# Minibinder mutants against Calcium-binding protein I

The target was Calcium-binding protein I from Dictyostelium discoideum.

Target sequence: MASVSEHCLNEIKPTILKCDKNKDRQYSIDEIVQLLKKNSKNPERLAVLLFKSLNKKLDESICFNDIDDREISKNCDKFQDKPEIDIESFLLRFDKNNDKMISHHELKTKLDELGCGNSKKTTDYVFEQIDTNKEGSLSYEDLEGFVKFLKQDNNKKTSLPSV

Starting binder sequence: QNNMSSAEIRFIAGFVAKRAKAVLEEAKKKNPKEVKDEIEESMKQVEKMIKILEEDGDEEGKKTMEELLELLKKLKQ

All structures and binding effects described here came from computation, not from measurement.

## Q45->L

The predicted effect of Q45->L was negative. On binder helix 2, Q45 had rested against target C116 and G117, hydrogen bonding to the G117 backbone and to T122. The mutant could not be placed reliably on the target, but a leucine side chain cannot form those bonds, which probably explained the loss. The starting design remained the current lead.

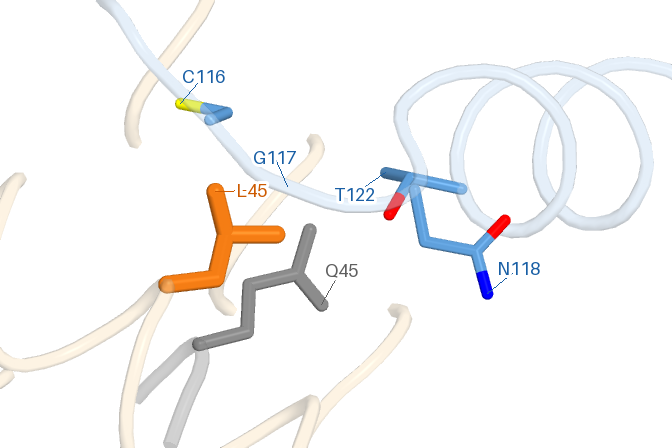
Q45->L near target C116, G117, N118 and T122, with the old side chain in gray, the new one in orange and target residues in blue. The close-ups each come from a single predicted structure, whose polar contacts are dashed; the text follows the consensus of the predictions, so the two can differ.

## K18->L

Predicted affinity increased greatly with K18->L. The lysine, on binder helix 1, had lain against target Y125 and F146. Leucine kept both contacts and added V126, while binder R10 gained a hydrogen bond to the backbone of target S162. This aromatic and aliphatic patch likely suited a hydrocarbon side chain better than a charged one, which is costly to shield from water. The mutant became the current lead.

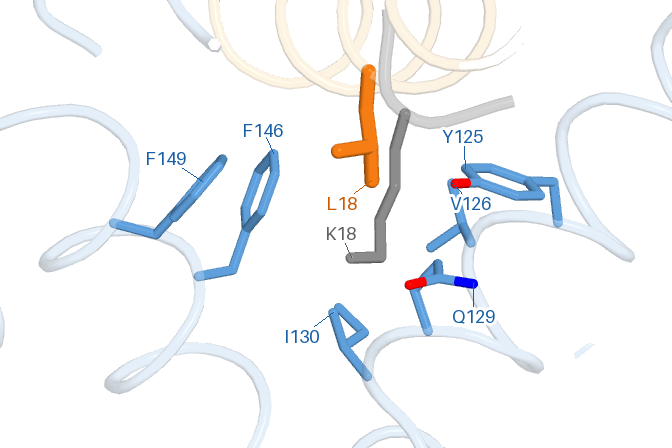
K18->L among target Y125, V126, Q129, I130, F146 and F149.

## G14->I + R19->Y

Together, G14->I + R19->Y left predicted affinity about unchanged. On helix 1, G14 had only grazed target F146 and L160, whereas isoleucine met F146, L150, P161 and V163. Tyrosine kept the contacts of R19 with target T122 and Y125 and removed a positive charge from beside target K121. However, binder F11 lost its contact with target F146. Gains and losses may have cancelled, and neither swap was kept.

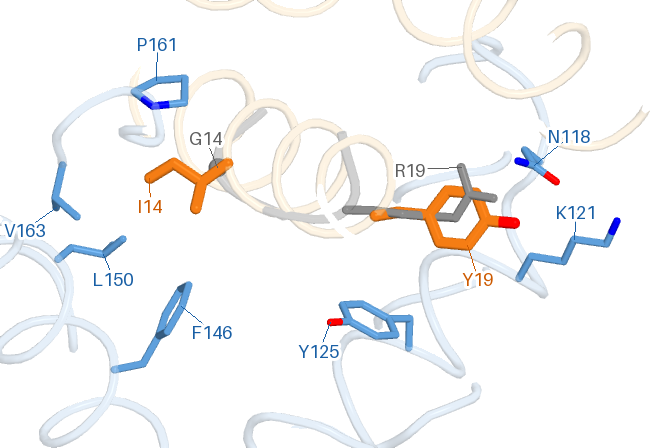
G14->I + R19->Y with target K121, Y125, F146, L150, P161 and V163.

## K48->V

K48->V was predicted to stabilize the complex. Lysine and valine both touched target C116 from helix 2, and a compact nonpolar side chain may have been the better neighbor for cysteine. Elsewhere, binder S6 gained hydrogen bonding to target N42 and binder A7 reached target F90, though binder R10 lost its bond to target S162. The local contacts alone did not settle the cause. The current lead now carried K18->L + K48->V.

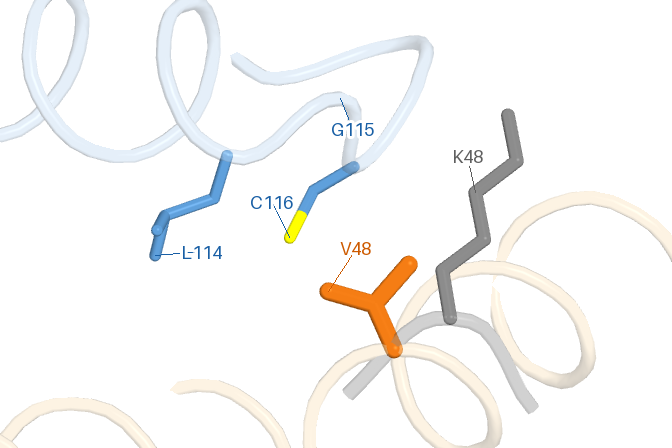
K48->V beside target L114, G115 and C116.

## G14->I

On its own, G14->I was expected to reduce affinity. Where glycine had merely brushed target F146, isoleucine engaged F146, L150, P161, S162 and V163. Binder F11 again lost target F146, and binder A7 lost target F90. The bulky, branched residue seemed to make its contacts at the expense of its neighbors on helix 1, so the current lead kept glycine.

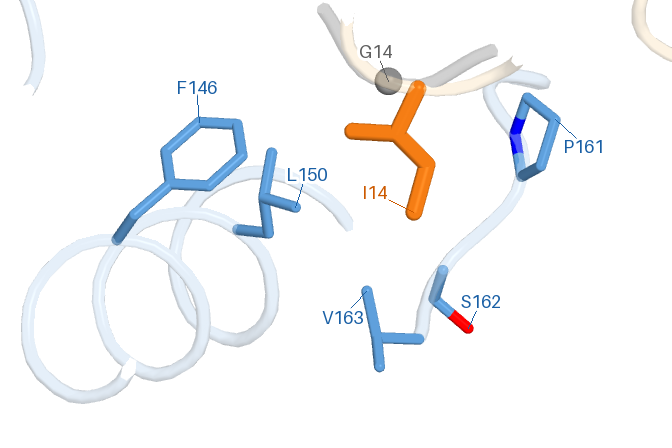
G14->I facing target F146, L150, P161, S162 and V163.

## E41->D

The predicted effect of E41->D was roughly neutral. E41, on binder helix 2, had formed a hydrogen bond with target N118 and a salt bridge with target K121. The shorter aspartate retained the hydrogen bond but not the salt bridge, suggesting that this charge pair contributed little. The swap was not carried forward.

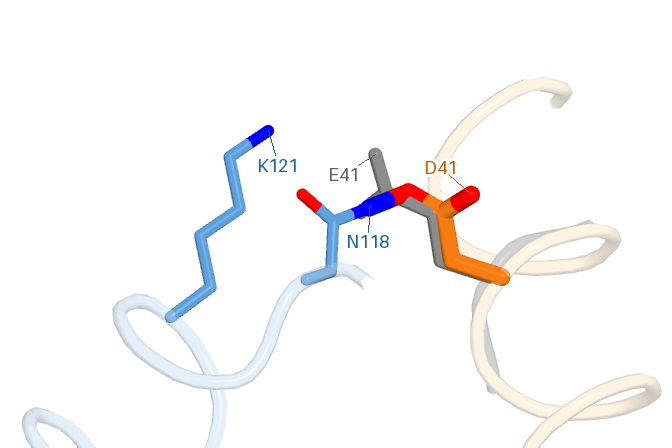
E41->D next to target N118 and K121.

## E41->W

Predicted affinity hardly moved with E41->W. Tryptophan gave up the polar interactions of glutamate and lay against target G117 and N118, while binder E38 took over the salt bridge to target K121. The position apparently had room for a large ring but drew no net benefit from it. The current lead stayed as it was.

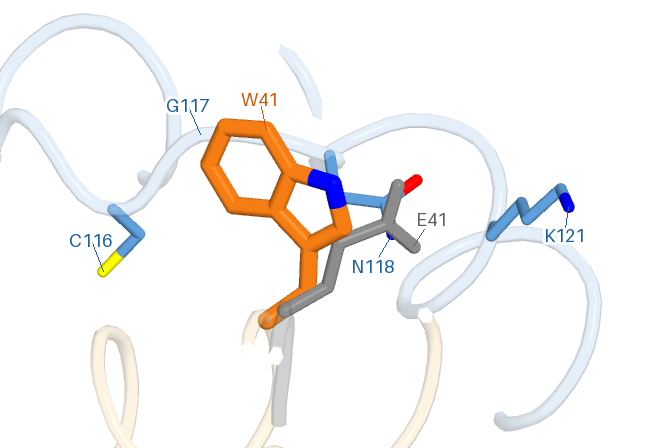
E41->W alongside target C116, G117, N118 and K121.

## E8->R + E41->Y

The pair E8->R + E41->Y was predicted to destabilize the complex. On helix 1, E8 had contacted target F90 and F94 and formed a salt bridge with target R93. Arginine lost the aromatic contacts and brought a like charge close to R93, and binder N3 lost its backbone hydrogen bond to that residue. Y41 still touched target N118, with binder E38 again pairing with target K121. Since position 41 had tolerated other swaps, the charge reversal at 8 was the likelier cause, though it was not isolated. Both swaps were dropped.

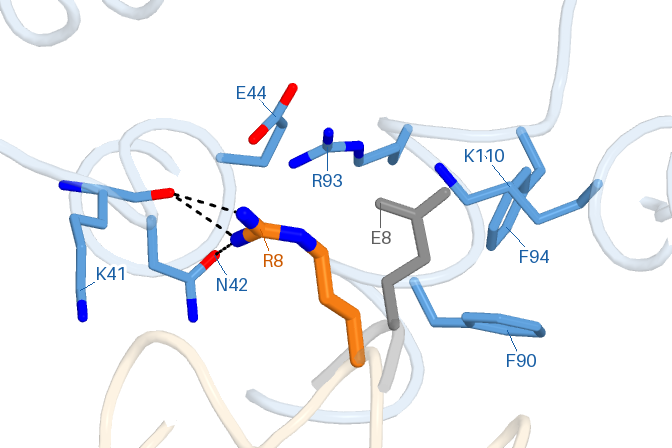
E8->R with nearby target residues, including F90, R93, F94 and K110.

## E41->K

E41->K was expected to make little difference to affinity. The new lysine stayed against target N118 without the former hydrogen bond or salt bridge. Binder E38 picked up both interactions, with target N118 and K121 respectively, which may have cushioned the charge reversal. The current lead retained E41.

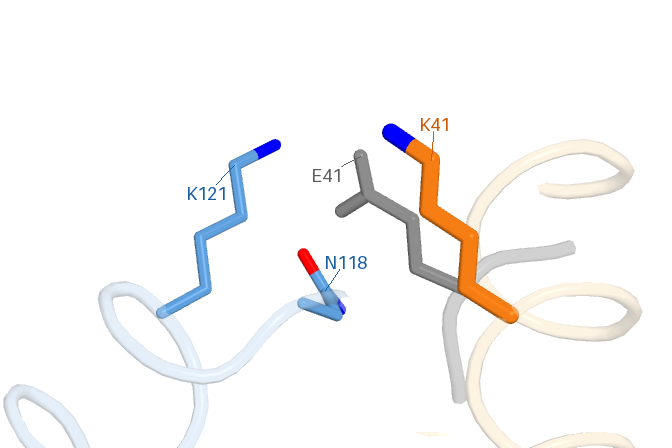
E41->K on the binder, close to target N118 and K121.

## M4->L + F15->I

Predicted affinity decreased sharply for M4->L + F15->I. In the binder's opening loop, leucine preserved the contact of M4 with target L114 and added K110. On helix 1, F15 had reached target F90, L107, V126 and F146, and isoleucine kept all but F90. Binder A7 also lost target F90, and binder F11 lost target D86. The smaller residue at 15 may have underfilled a hydrophobic pocket, but the effects of the swaps could not be separated. Neither was kept.

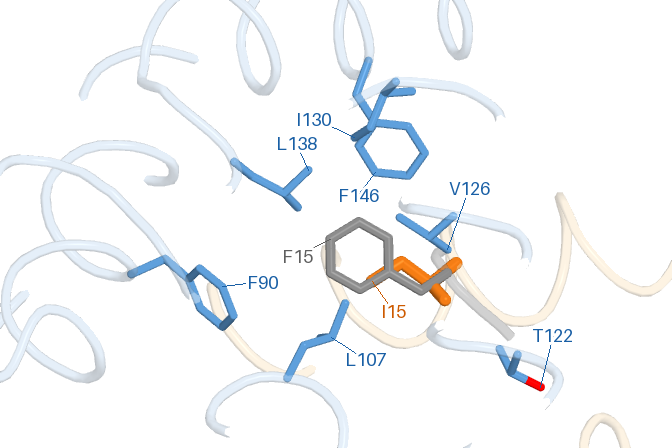
F15->I among target residues including F90, L107, V126 and F146.

## F11->V

F11->V had a negative predicted effect. From helix 1, the phenylalanine had spanned target D86, I87, F90, L143, F146 and V147, whereas valine reached only F90. Nonpolar character alone appeared insufficient here, probably because valine was too short to bridge these target helices. F11 stayed in the current lead.

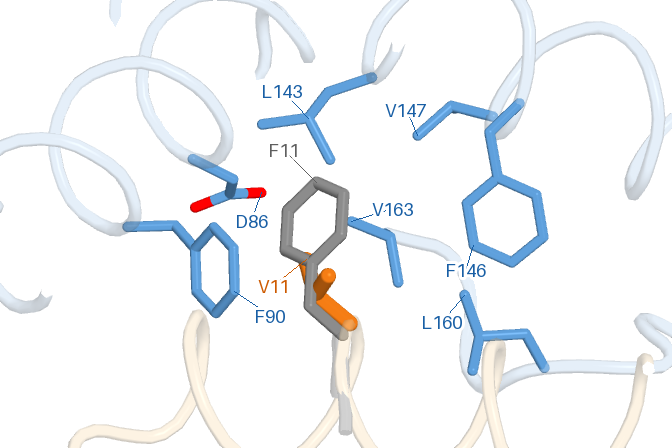
F11->V with target D86, F90, L143, F146 and V147.

## L18->V

L18->V was expected to reduce affinity. In the current lead, L18 lay against target Y125, V126 and Q129. Valine kept Y125 and touched F146 but lost V126 and Q129, leaving it with the same partners as the original lysine. This suggested that reaching V126 mattered, although the lower helix propensity of valine could also have contributed. Leucine was retained.

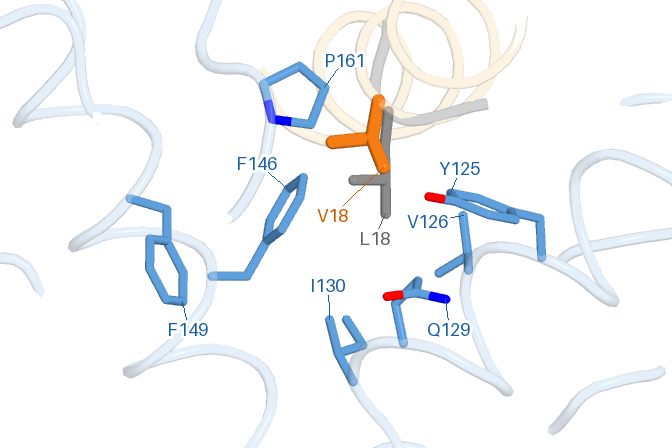
L18->V near target Y125, V126, Q129 and F146.

## F11->Q

The predicted effect of F11->Q was strongly negative. No trustworthy bound arrangement emerged, so the new contacts could not be read. Glutamine replaced a ring that had nestled among target I87, F90, L143, F146 and V147, and its amide would probably have found few hydrogen-bonding partners in that hydrophobic setting. The mutant was set aside.

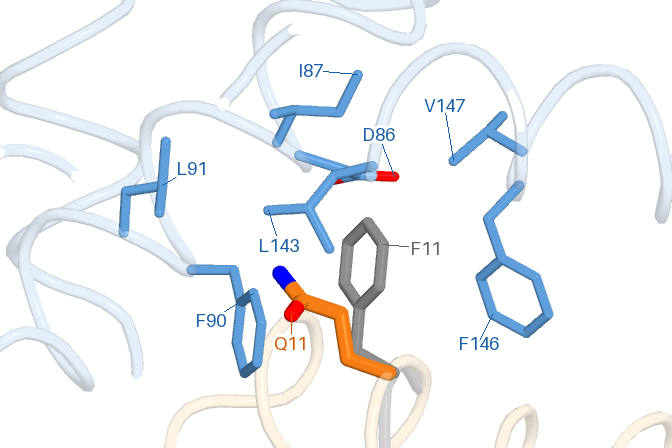
F11->Q laid onto the earlier design's pose, among target I87, F90, L143, F146 and V147.

## Q1->S + G14->A

Q1->S + G14->A was expected to enhance affinity. At the binder's N terminus, glutamine had skimmed target E113 and L114, and serine only skimmed L114. Alanine at 14 settled against target F146 and L150, where glycine had made almost no contact. Binder S5 also gained target E44, while binder S6 lost its hydrogen bonding to target N42 and binder A7 lost target F90. A methyl group plausibly filled a space too tight for isoleucine, though neither swap was tested alone. Both joined K18->L + K48->V in the current lead.

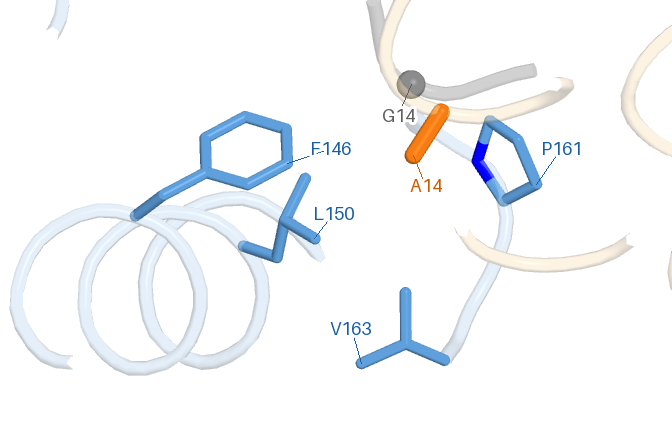
G14->A facing target F146, L150, P161 and V163.

## E8->I + A17->M

E8->I + A17->M was predicted to destabilize the complex severely. On helix 1, E8 had lain along target F90, R93 and F94 and hydrogen bonded to the F94 backbone, while A17 had touched target P161. The mutant's placement was too uncertain to show what replaced these contacts. Loss of the polar group at 8, crowding by methionine at 17, or both could have been responsible. The current lead was unchanged.

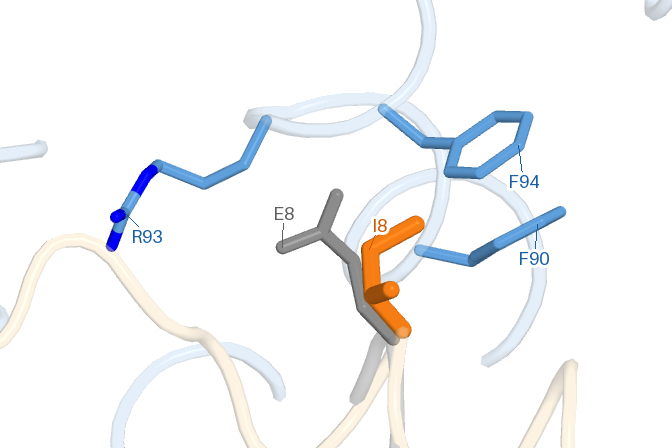
E8->I overlaid on the earlier design's pose, beside target F90, R93 and F94.

## F15->N

With F15->N, predicted affinity decreased steeply. Phenylalanine had contacted target L107, V126 and F146, and asparagine held only V126. Binder F11 gained target L107 but lost D86, and binder E8 exchanged its bond to the target F94 backbone for salt bridges with R93 and K110. These adjustments apparently could not make up for a small polar residue in a hydrophobic pocket. The swap was discarded.

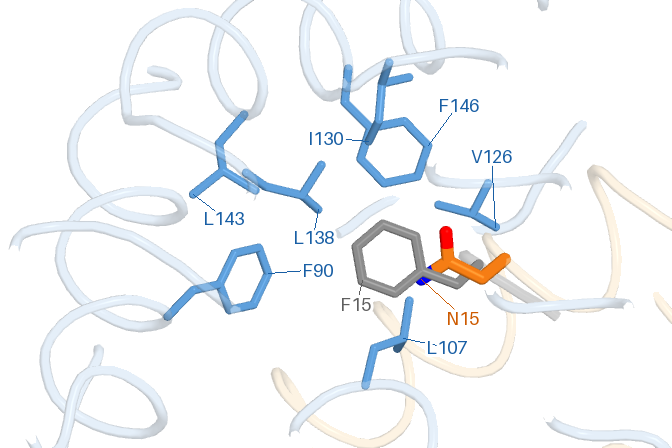
F15->N surrounded by target residues including F90, L107, V126 and F146.

## E8->W

E8->W was expected to reduce affinity greatly. The mutant could not be positioned with confidence, so any explanation was tentative. Tryptophan removed the carboxylate that had bonded to the target F94 backbone near R93, and its large ring may not have fitted beside target F90 and F94. The current lead kept E8.

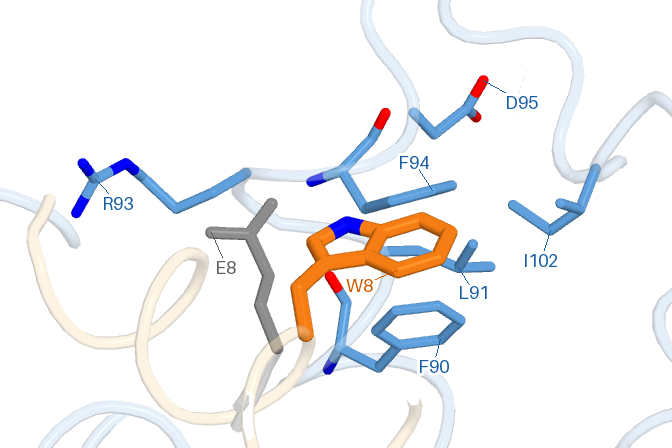
E8->W superimposed on the earlier design's pose, near target F90, R93, F94 and D95.

## Q1->S + G14->A + K18->L + K48->V

The best design overall combined Q1->S + G14->A + K18->L + K48->V. Its predicted affinity was far higher than that of the starting binder, and its interface was modelled with confidence.

Final binder sequence: SNNMSSAEIRFIAAFVALRAKAVLEEAKKKNPKEVKDEIEESMKQVEVMIKILEEDGDEEGKKTMEELLELLKKLKQ

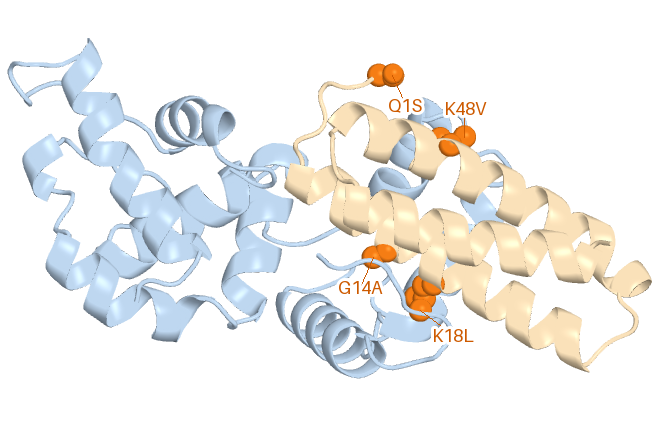
The whole final complex, with the target in pale blue, the binder in pale orange and the side chains that differ from the start as orange spheres.

## What the predictions favored

The predictions favored a binder whose helix 1 presented hydrophobic side chains of closely matched size. Phenylalanine was preferred at 11, against target F90 and V147, and at 15, against target L107, V126 and F146. Leucine at 18, reaching target Y125 and V126, gave the largest predicted gain. Position 14 appeared to suit a small residue such as alanine, although that swap was only tested alongside Q1->S.

Around this core, the predictions favored glutamate at binder position 8, beside target R93 and F94, and glutamine at 45, hydrogen bonding to target G117 and T122. Valine was preferred to lysine at binder position 48, next to target C116. Binder position 41 accepted acidic, basic and aromatic residues with little predicted change.

The changes to avoid, by these predictions, were smaller or polar residues at binder positions 11 and 15, lysine or valine at 18, isoleucine alone at 14, and leucine at 45. Every mutant that replaced E8 also had lower predicted affinity. Hydrophobic side chains seemed to help where they fitted a nonpolar patch of the target without displacing a neighbor or removing a useful hydrogen bond.